Interviewer: The target is a DUF2383 domain-containing protein from Pseudomonadota: MNNDENSLSESDRFEVANILTRRSNEIAGFADAYRNDPKHFGSVEMALSREIDRLRSLADRVKNATPLPGTSK

The starting design is an 86-residue minibinder: MIKLKRKIKKLEKAVKAGEPVSELKRLYAEAMDQAIDELRELMAGDYSSKKGKKEKKRLKDLYAEAFVKLAELALKIDKAEAEANA

The predicted pose of the binder on its target:
Amino acid sequence: MNNDENSLSESDRFEVANILTRRSNEIAGFADAYRNDPKHFGSVEMALSREIDRLRSLADRVKNATPLPGTSK
Amino acid sequence: MIKLKRKIKKLEKAVKAGEPVSELKRLYAEAMDQAIDELRELMAGDYSSKKGKKEKKRLKDLYAEAFVKLAELALKIDKAEAEANA
């Protein structure tokens, strides 16, 4: 039986969003681990900020999304 | 470190060869995940000795350089995507 191929439950959405947020926080922590190395800190933070921003934006979209399938309106 | 360098090299070659944007994004995601996983292992490892602290710093610097390279490649992928959509 194929009953959830098109959407995620609210609980699933929150779980996915939490996973994405946790990973983004982990990556932010890795960038922060370079704060005592001023030669690299700015460059590492810049390099990782793209991924951090992507993950956090995706988490927000997933958490707040209504079911998408067929809702072209 | 060897796995990460191979993934970055593979991505670099794919960018130069003009591979499809979808393939570039896949290779980039694989390289970024590898780099994050390897850095996680470094940060979790036991480097409490004097030699260990020196090695940890050396590896942190190498990973910093790898992340900078990945950021540069991400920008190239963005450019390739924009050109493909033009």

Where do they meet?

Designer: The binder's second and third helices lie across a mostly helical target surface. Target I27, F30, Y34, A47 and L48 offer nonpolar packing, alongside charged R23, E26, D37, R50 and E51. All the structures and binding outcomes here come from computation, and none is measured.

Interviewer: What does M32Y do in the binder's second helix?

Designer: It is predicted to weaken binding. Methionine rests against target E51, and so does tyrosine, so the contacts leave the loss unexplained. A rigid ring may fit less easily than a flexible chain. M32 stays.

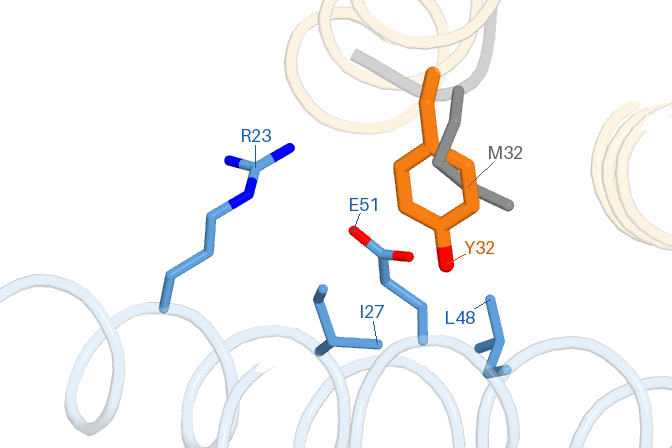
M32Y near target R23, I27, L48 and E51, with the old side chain gray, the new one orange and target residues blue. Here and below, any dashes link polar atoms that lie close in one sampled model; the discussion ignores those that don't recur across predictions.

Interviewer: And K60R/D61S, in the third helix?

Designer: Predicted binding is about the same. Like lysine, arginine lies against target Y34, makes a backbone hydrogen bond with it and bonds to the backbone of target A33. It also adds a hydrogen bond to target N36. Serine removes a negative charge near target D37 but largely loses contact with target H40. These effects may cancel, and neither mutation is kept.

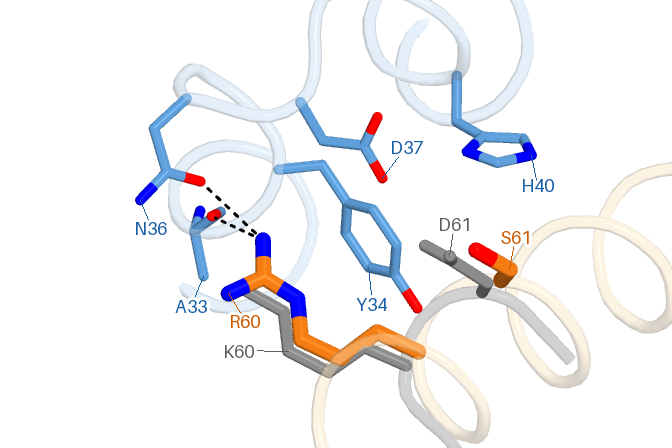
K60R/D61S beside target A33, Y34, N36, D37 and H40.

Interviewer: What about K60V?

Designer: This variant is predicted to weaken binding. Valine keeps the contacts with target Y34 but cannot replace lysine's hydrogen bond to the target A33 backbone. That loss probably outweighs a new contact between binder A71 and target S43, so lysine remains.

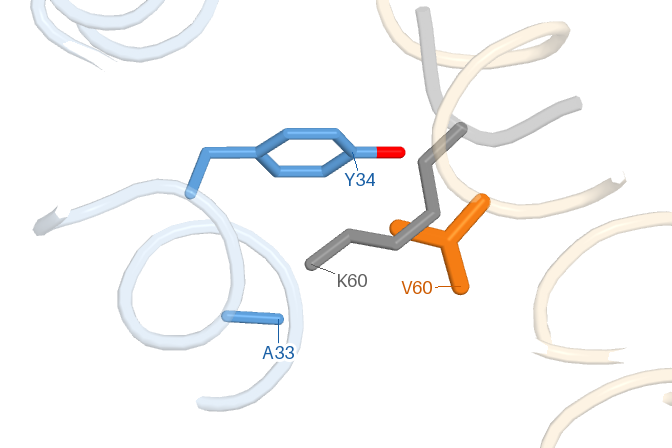
K60V with target A33 and Y34.

Interviewer: How does R40F fare, in the second helix?

Designer: Weaker binding is predicted. Both side chains touch target F30, but phenylalanine gives up the salt bridge to target E26. Although arginine sits near the similarly charged target R23, its bridge appears worth that repulsion. R40 is retained.

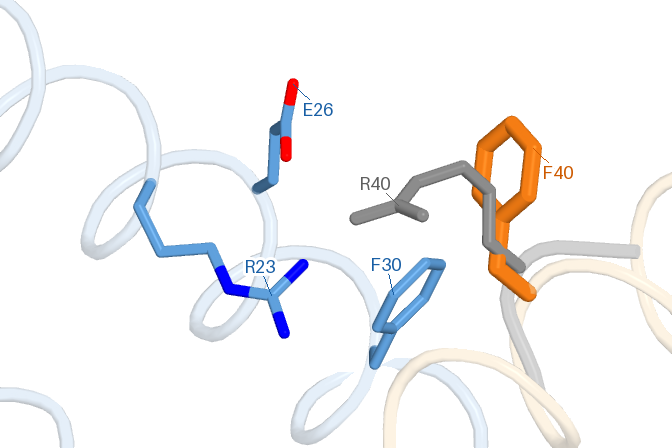
R40F with target R23, E26 and F30.

Interviewer: What happens with F67L, in the third helix?

Designer: It is predicted to strengthen binding. Phenylalanine contacts target L48, whereas leucine meets both V44 and L48. The smaller, branched side chain seems to nest better in this aliphatic patch, and this variant becomes the best design so far.

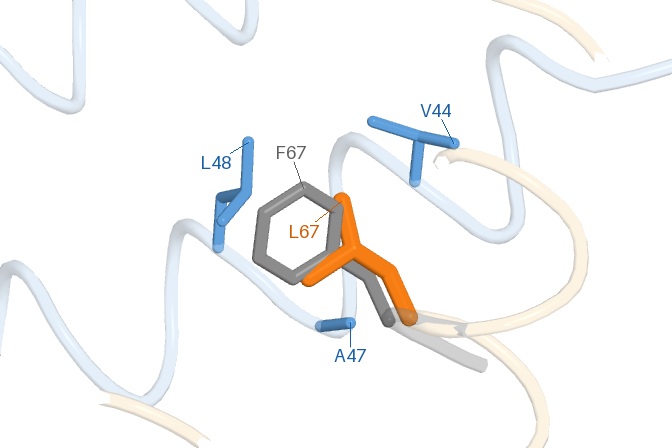
F67L among target V44, A47 and L48.

Interviewer: And K60F on that background?

Designer: It is predicted to weaken binding greatly and is dropped. The ring still lies against target A33 and Y34, and binder A64 gains a backbone hydrogen bond with Y34. As with valine, however, the bond to the A33 backbone disappears. Lysine and arginine both make it, suggesting that this position needs a long hydrogen bond donor. Ring bulk may add to the cost.

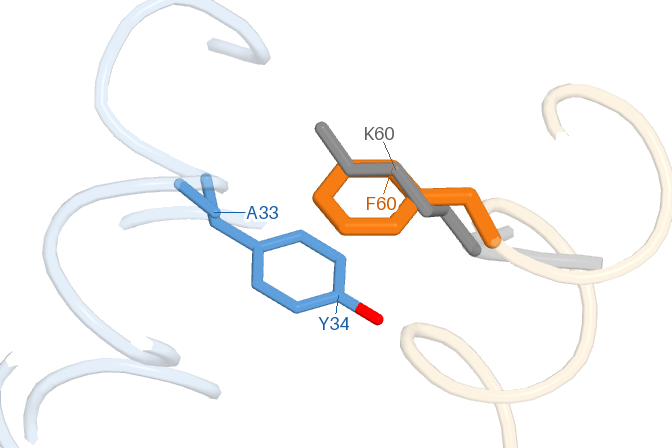
K60F beside target A33 and Y34.

Interviewer: What does D33N do in the second helix?

Designer: It leaves predicted binding essentially unchanged. The salt bridge to target R23 becomes a hydrogen bond, while a negative charge near target E51 goes away. Less attraction may be balanced by less repulsion. D33 stays.

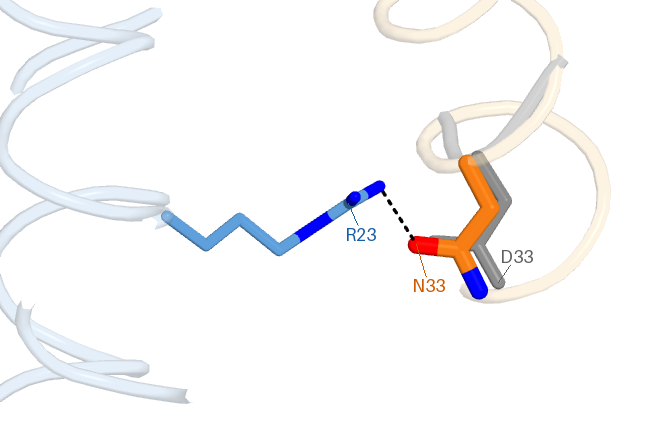
D33N with target R23.

Interviewer: And D61N, in the third helix?

Designer: No real change in binding is predicted, so it is set aside. Like serine earlier, asparagine removes the charge near target D37 but only grazes target H40, which aspartate rests against. Any electrostatic relief may be paid for in lost packing.

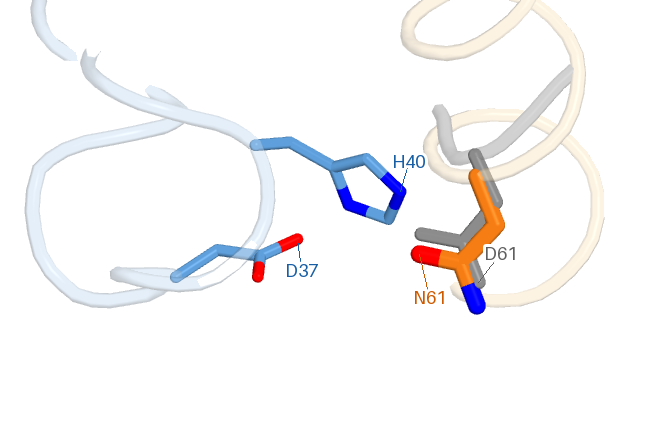
D61N near target D37 and H40.

Interviewer: What about R58K, in the same helix?

Designer: Predicted binding holds level. Neither side chain has a lasting contact with the target, and the positive charge is conserved, so the interface probably feels little difference. R58 remains.

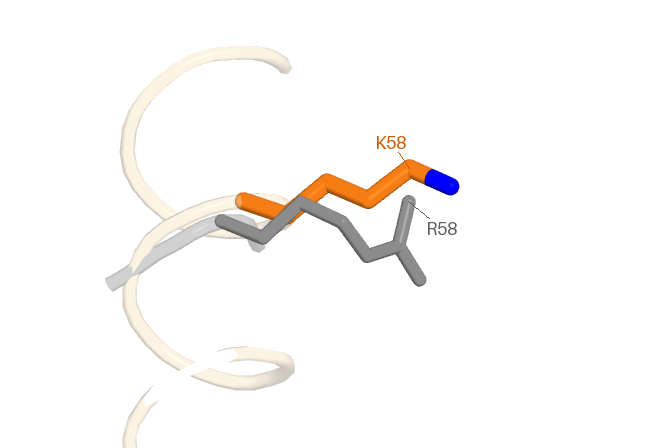
R58K, with no target residue near enough to draw.

Interviewer: Further along that helix, how does V68G fare?

Designer: It is predicted to strengthen binding. Valine sits against target S43, which glycine hardly reaches, yet binder L67 now meets target A47 and binder A71 meets target M46. Glycine usually costs a helix some stability, but here removing the side chain may let its neighbors settle closer. The best design so far now carries F67L/V68G.

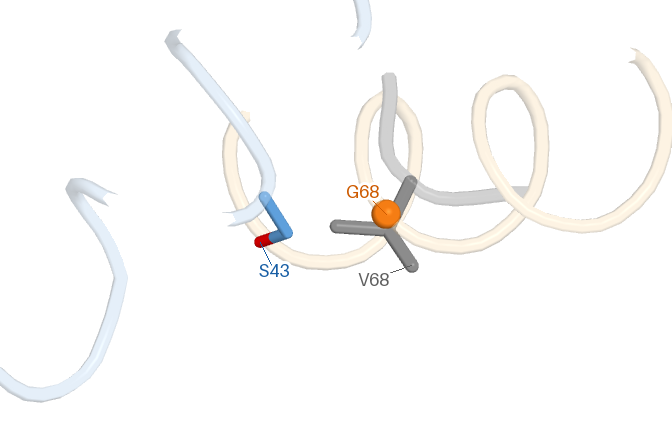
V68G beside target S43.

Interviewer: What comes of I2K/L39M?

Designer: The pair makes little difference to predicted binding and is not carried forward. Position 2, in the first helix, has no stable target contact with either residue. In the second helix, methionine keeps leucine's contact with target F30 and extends to Y34, while binder I36 gains contact with target R23. The added packing brings no evident net benefit.

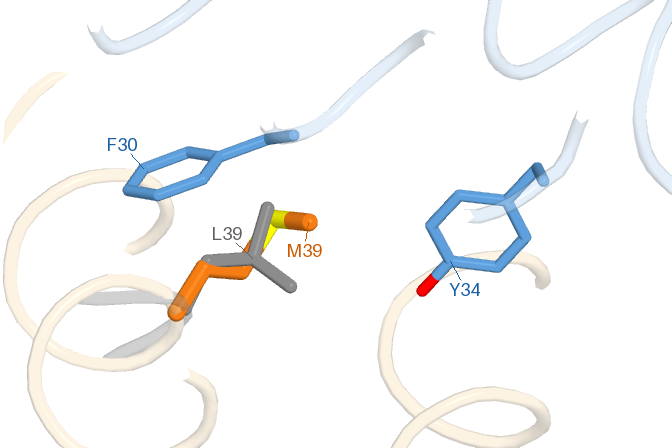
L39M with target F30 and Y34.

Interviewer: And A71W, in the third helix?

Designer: Binding is predicted to stay much the same. Tryptophan retains alanine's contacts with target M46 and A47 and also reaches R50. There appears to be room for a large side chain, though the contacts do not explain why filling it brings no gain. Tryptophan is not adopted.

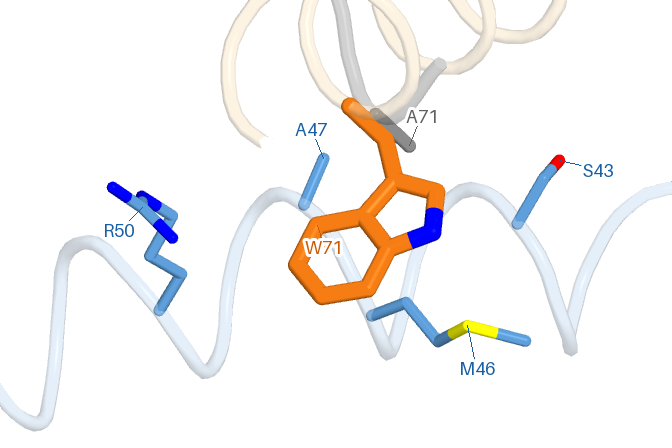
A71W among target S43, M46, A47 and R50.

Interviewer: Back in the second helix, what does R40W do?

Designer: It is predicted to weaken binding sharply and is discarded. Tryptophan touches target F30 but loses both the packing and the salt bridge with target E26. Binder M32, M43 and A71 also lose their respective contacts with target E51, A33 and M46, suggesting that the bulky ring shifts the interface. Binder D37 gains a salt bridge to target R23 and binder L75 reaches target M46, apparently without making up the difference.

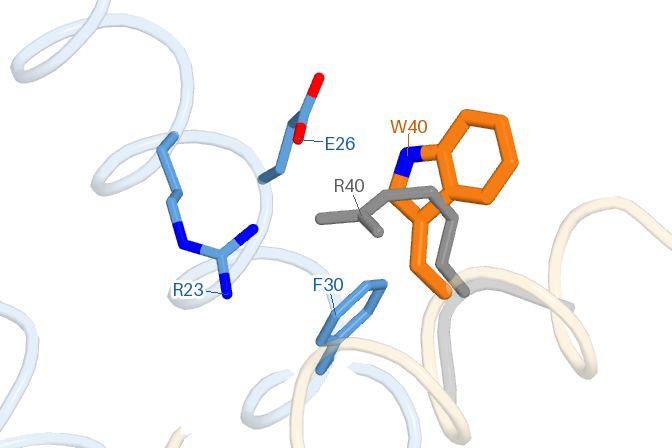
R40W near target R23, E26 and F30.

Interviewer: How about L39F/A74W, spanning the second and third helices?

Designer: Much weaker binding is predicted, and neither mutation is kept. Phenylalanine adds target A33 and Y34 to the existing F30 contact, and tryptophan lies against target R50 as alanine does. But binder D78 loses its salt bridge to R50, while binder L67 and A71 part from target A47 and M46, respectively. Crowding is plausible, though the blame cannot be assigned to either mutation alone.

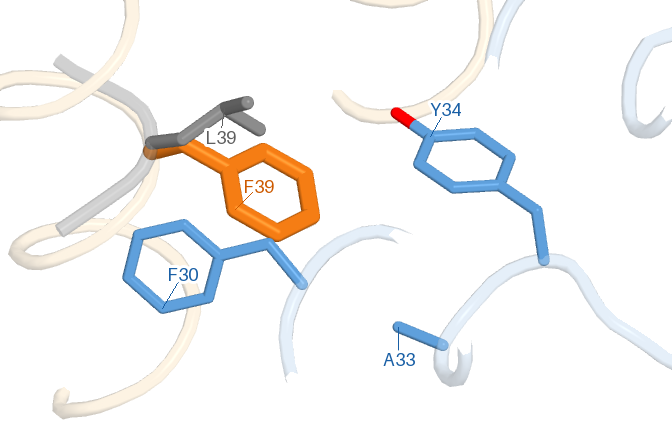
L39F with target F30, A33 and Y34.

Interviewer: What is the effect of M32I?

Designer: It is roughly neutral for predicted binding. In the best design so far, methionine touches target A47 and E51, while isoleucine keeps only E51. Taken with the tyrosine variant, this suggests that the position accepts an aliphatic replacement more readily than a large ring. Methionine stays.

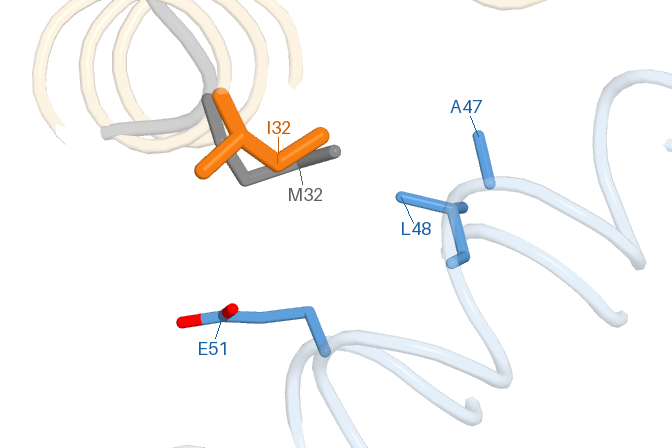
M32I near target A47, L48 and E51.

Interviewer: And R40Y?

Designer: This mutation is predicted to weaken binding, so arginine remains. Tyrosine holds on to target F30 but loses E26, and binder A71 comes away from target M46 and A47, although binder D37 gains a salt bridge to target R23. All three aromatic replacements sacrifice the E26 bridge, which points to that charge pair as the likely reason arginine fits.

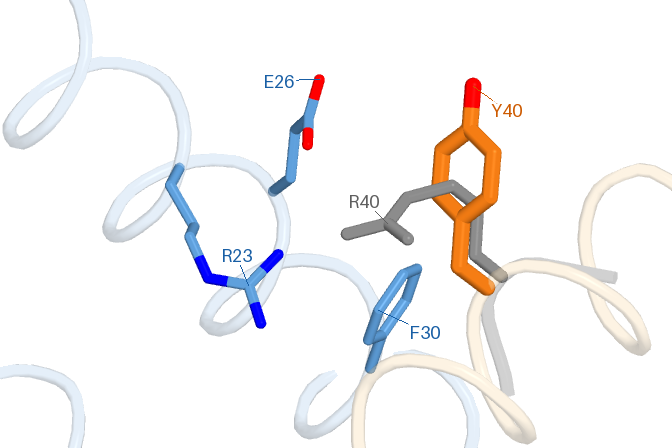
R40Y beside target R23, E26 and F30.

Interviewer: What does A29Q/A71L do?

Designer: Together they are predicted to strengthen binding, and both are kept. In the second helix, alanine 29 has no persistent target contact, whereas glutamine hydrogen bonds to target E51 and R54. Its amide can both donate and accept, which suits those oppositely charged partners. In the third helix, leucine keeps target M46 and A47 and adds S43, though binder L67 loses A47. Either mutation, or both, could account for the gain.

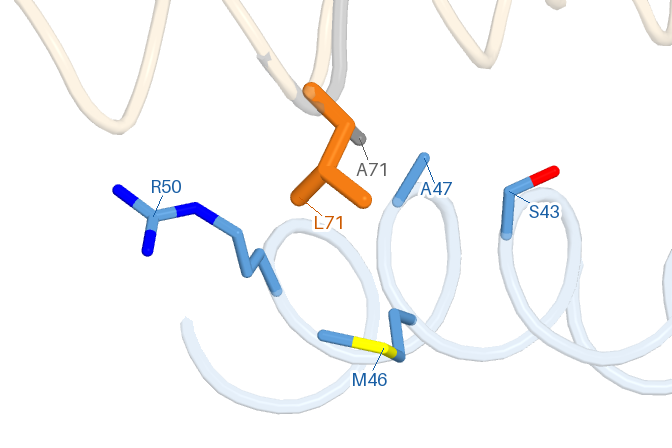
A71L among target S43, M46, A47 and R50.

Interviewer: Which design comes out best overall?

Designer: The one carrying A29Q/F67L/V68G/A71L. It is predicted to bind far better than the start, and its interface is modelled with confidence. Its sequence is: MIKLKRKIKKLEKAVKAGEPVSELKRLYQEAMDQAIDELRELMAGDYSSKKGKKEKKRLKDLYAEALGKLLELALKIDKAEAEANA

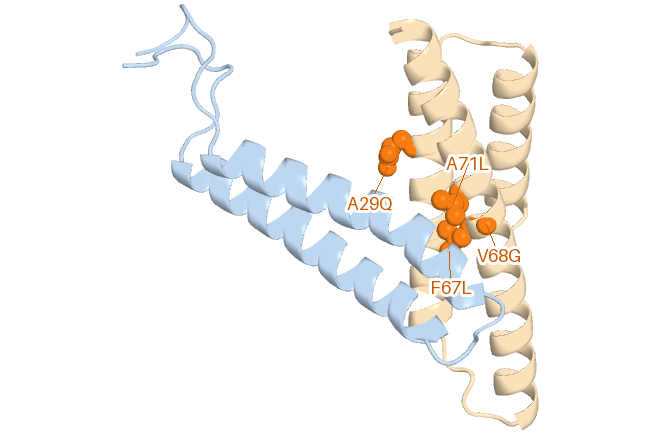
The final complex, with the target pale blue, the binder pale orange and the side chains that differ from the start as orange spheres.

Interviewer: So what does this target want from a binder?

Designer: The predictions favor close nonpolar packing supported by long polar side chains. Binder R40 pairs with target E26, and position 60 appears to need a donor such as lysine or arginine to reach the target A33 backbone. Binder D33 and D78 form salt bridges with target R23 and R50, respectively, although asparagine does about as well at 33.

For packing, binder I36, L39 and M43 cover the target's I27 and F30 region, and binder A64 sits against target Y34 and H40. Along the target helix from S43 to L48, the predictions favor leucine at binder position 67 and glycine at 68. They also favor leucine at 71 together with glutamine at 29, which reaches target E51 and R54.

They disfavor aromatic rings at binder position 40, valine or phenylalanine at 60, tyrosine at 32, and large rings at 39 and 74 together. Extra contact alone is not enough to improve predicted binding, especially when it comes at the cost of a well-placed salt bridge or hydrogen bond.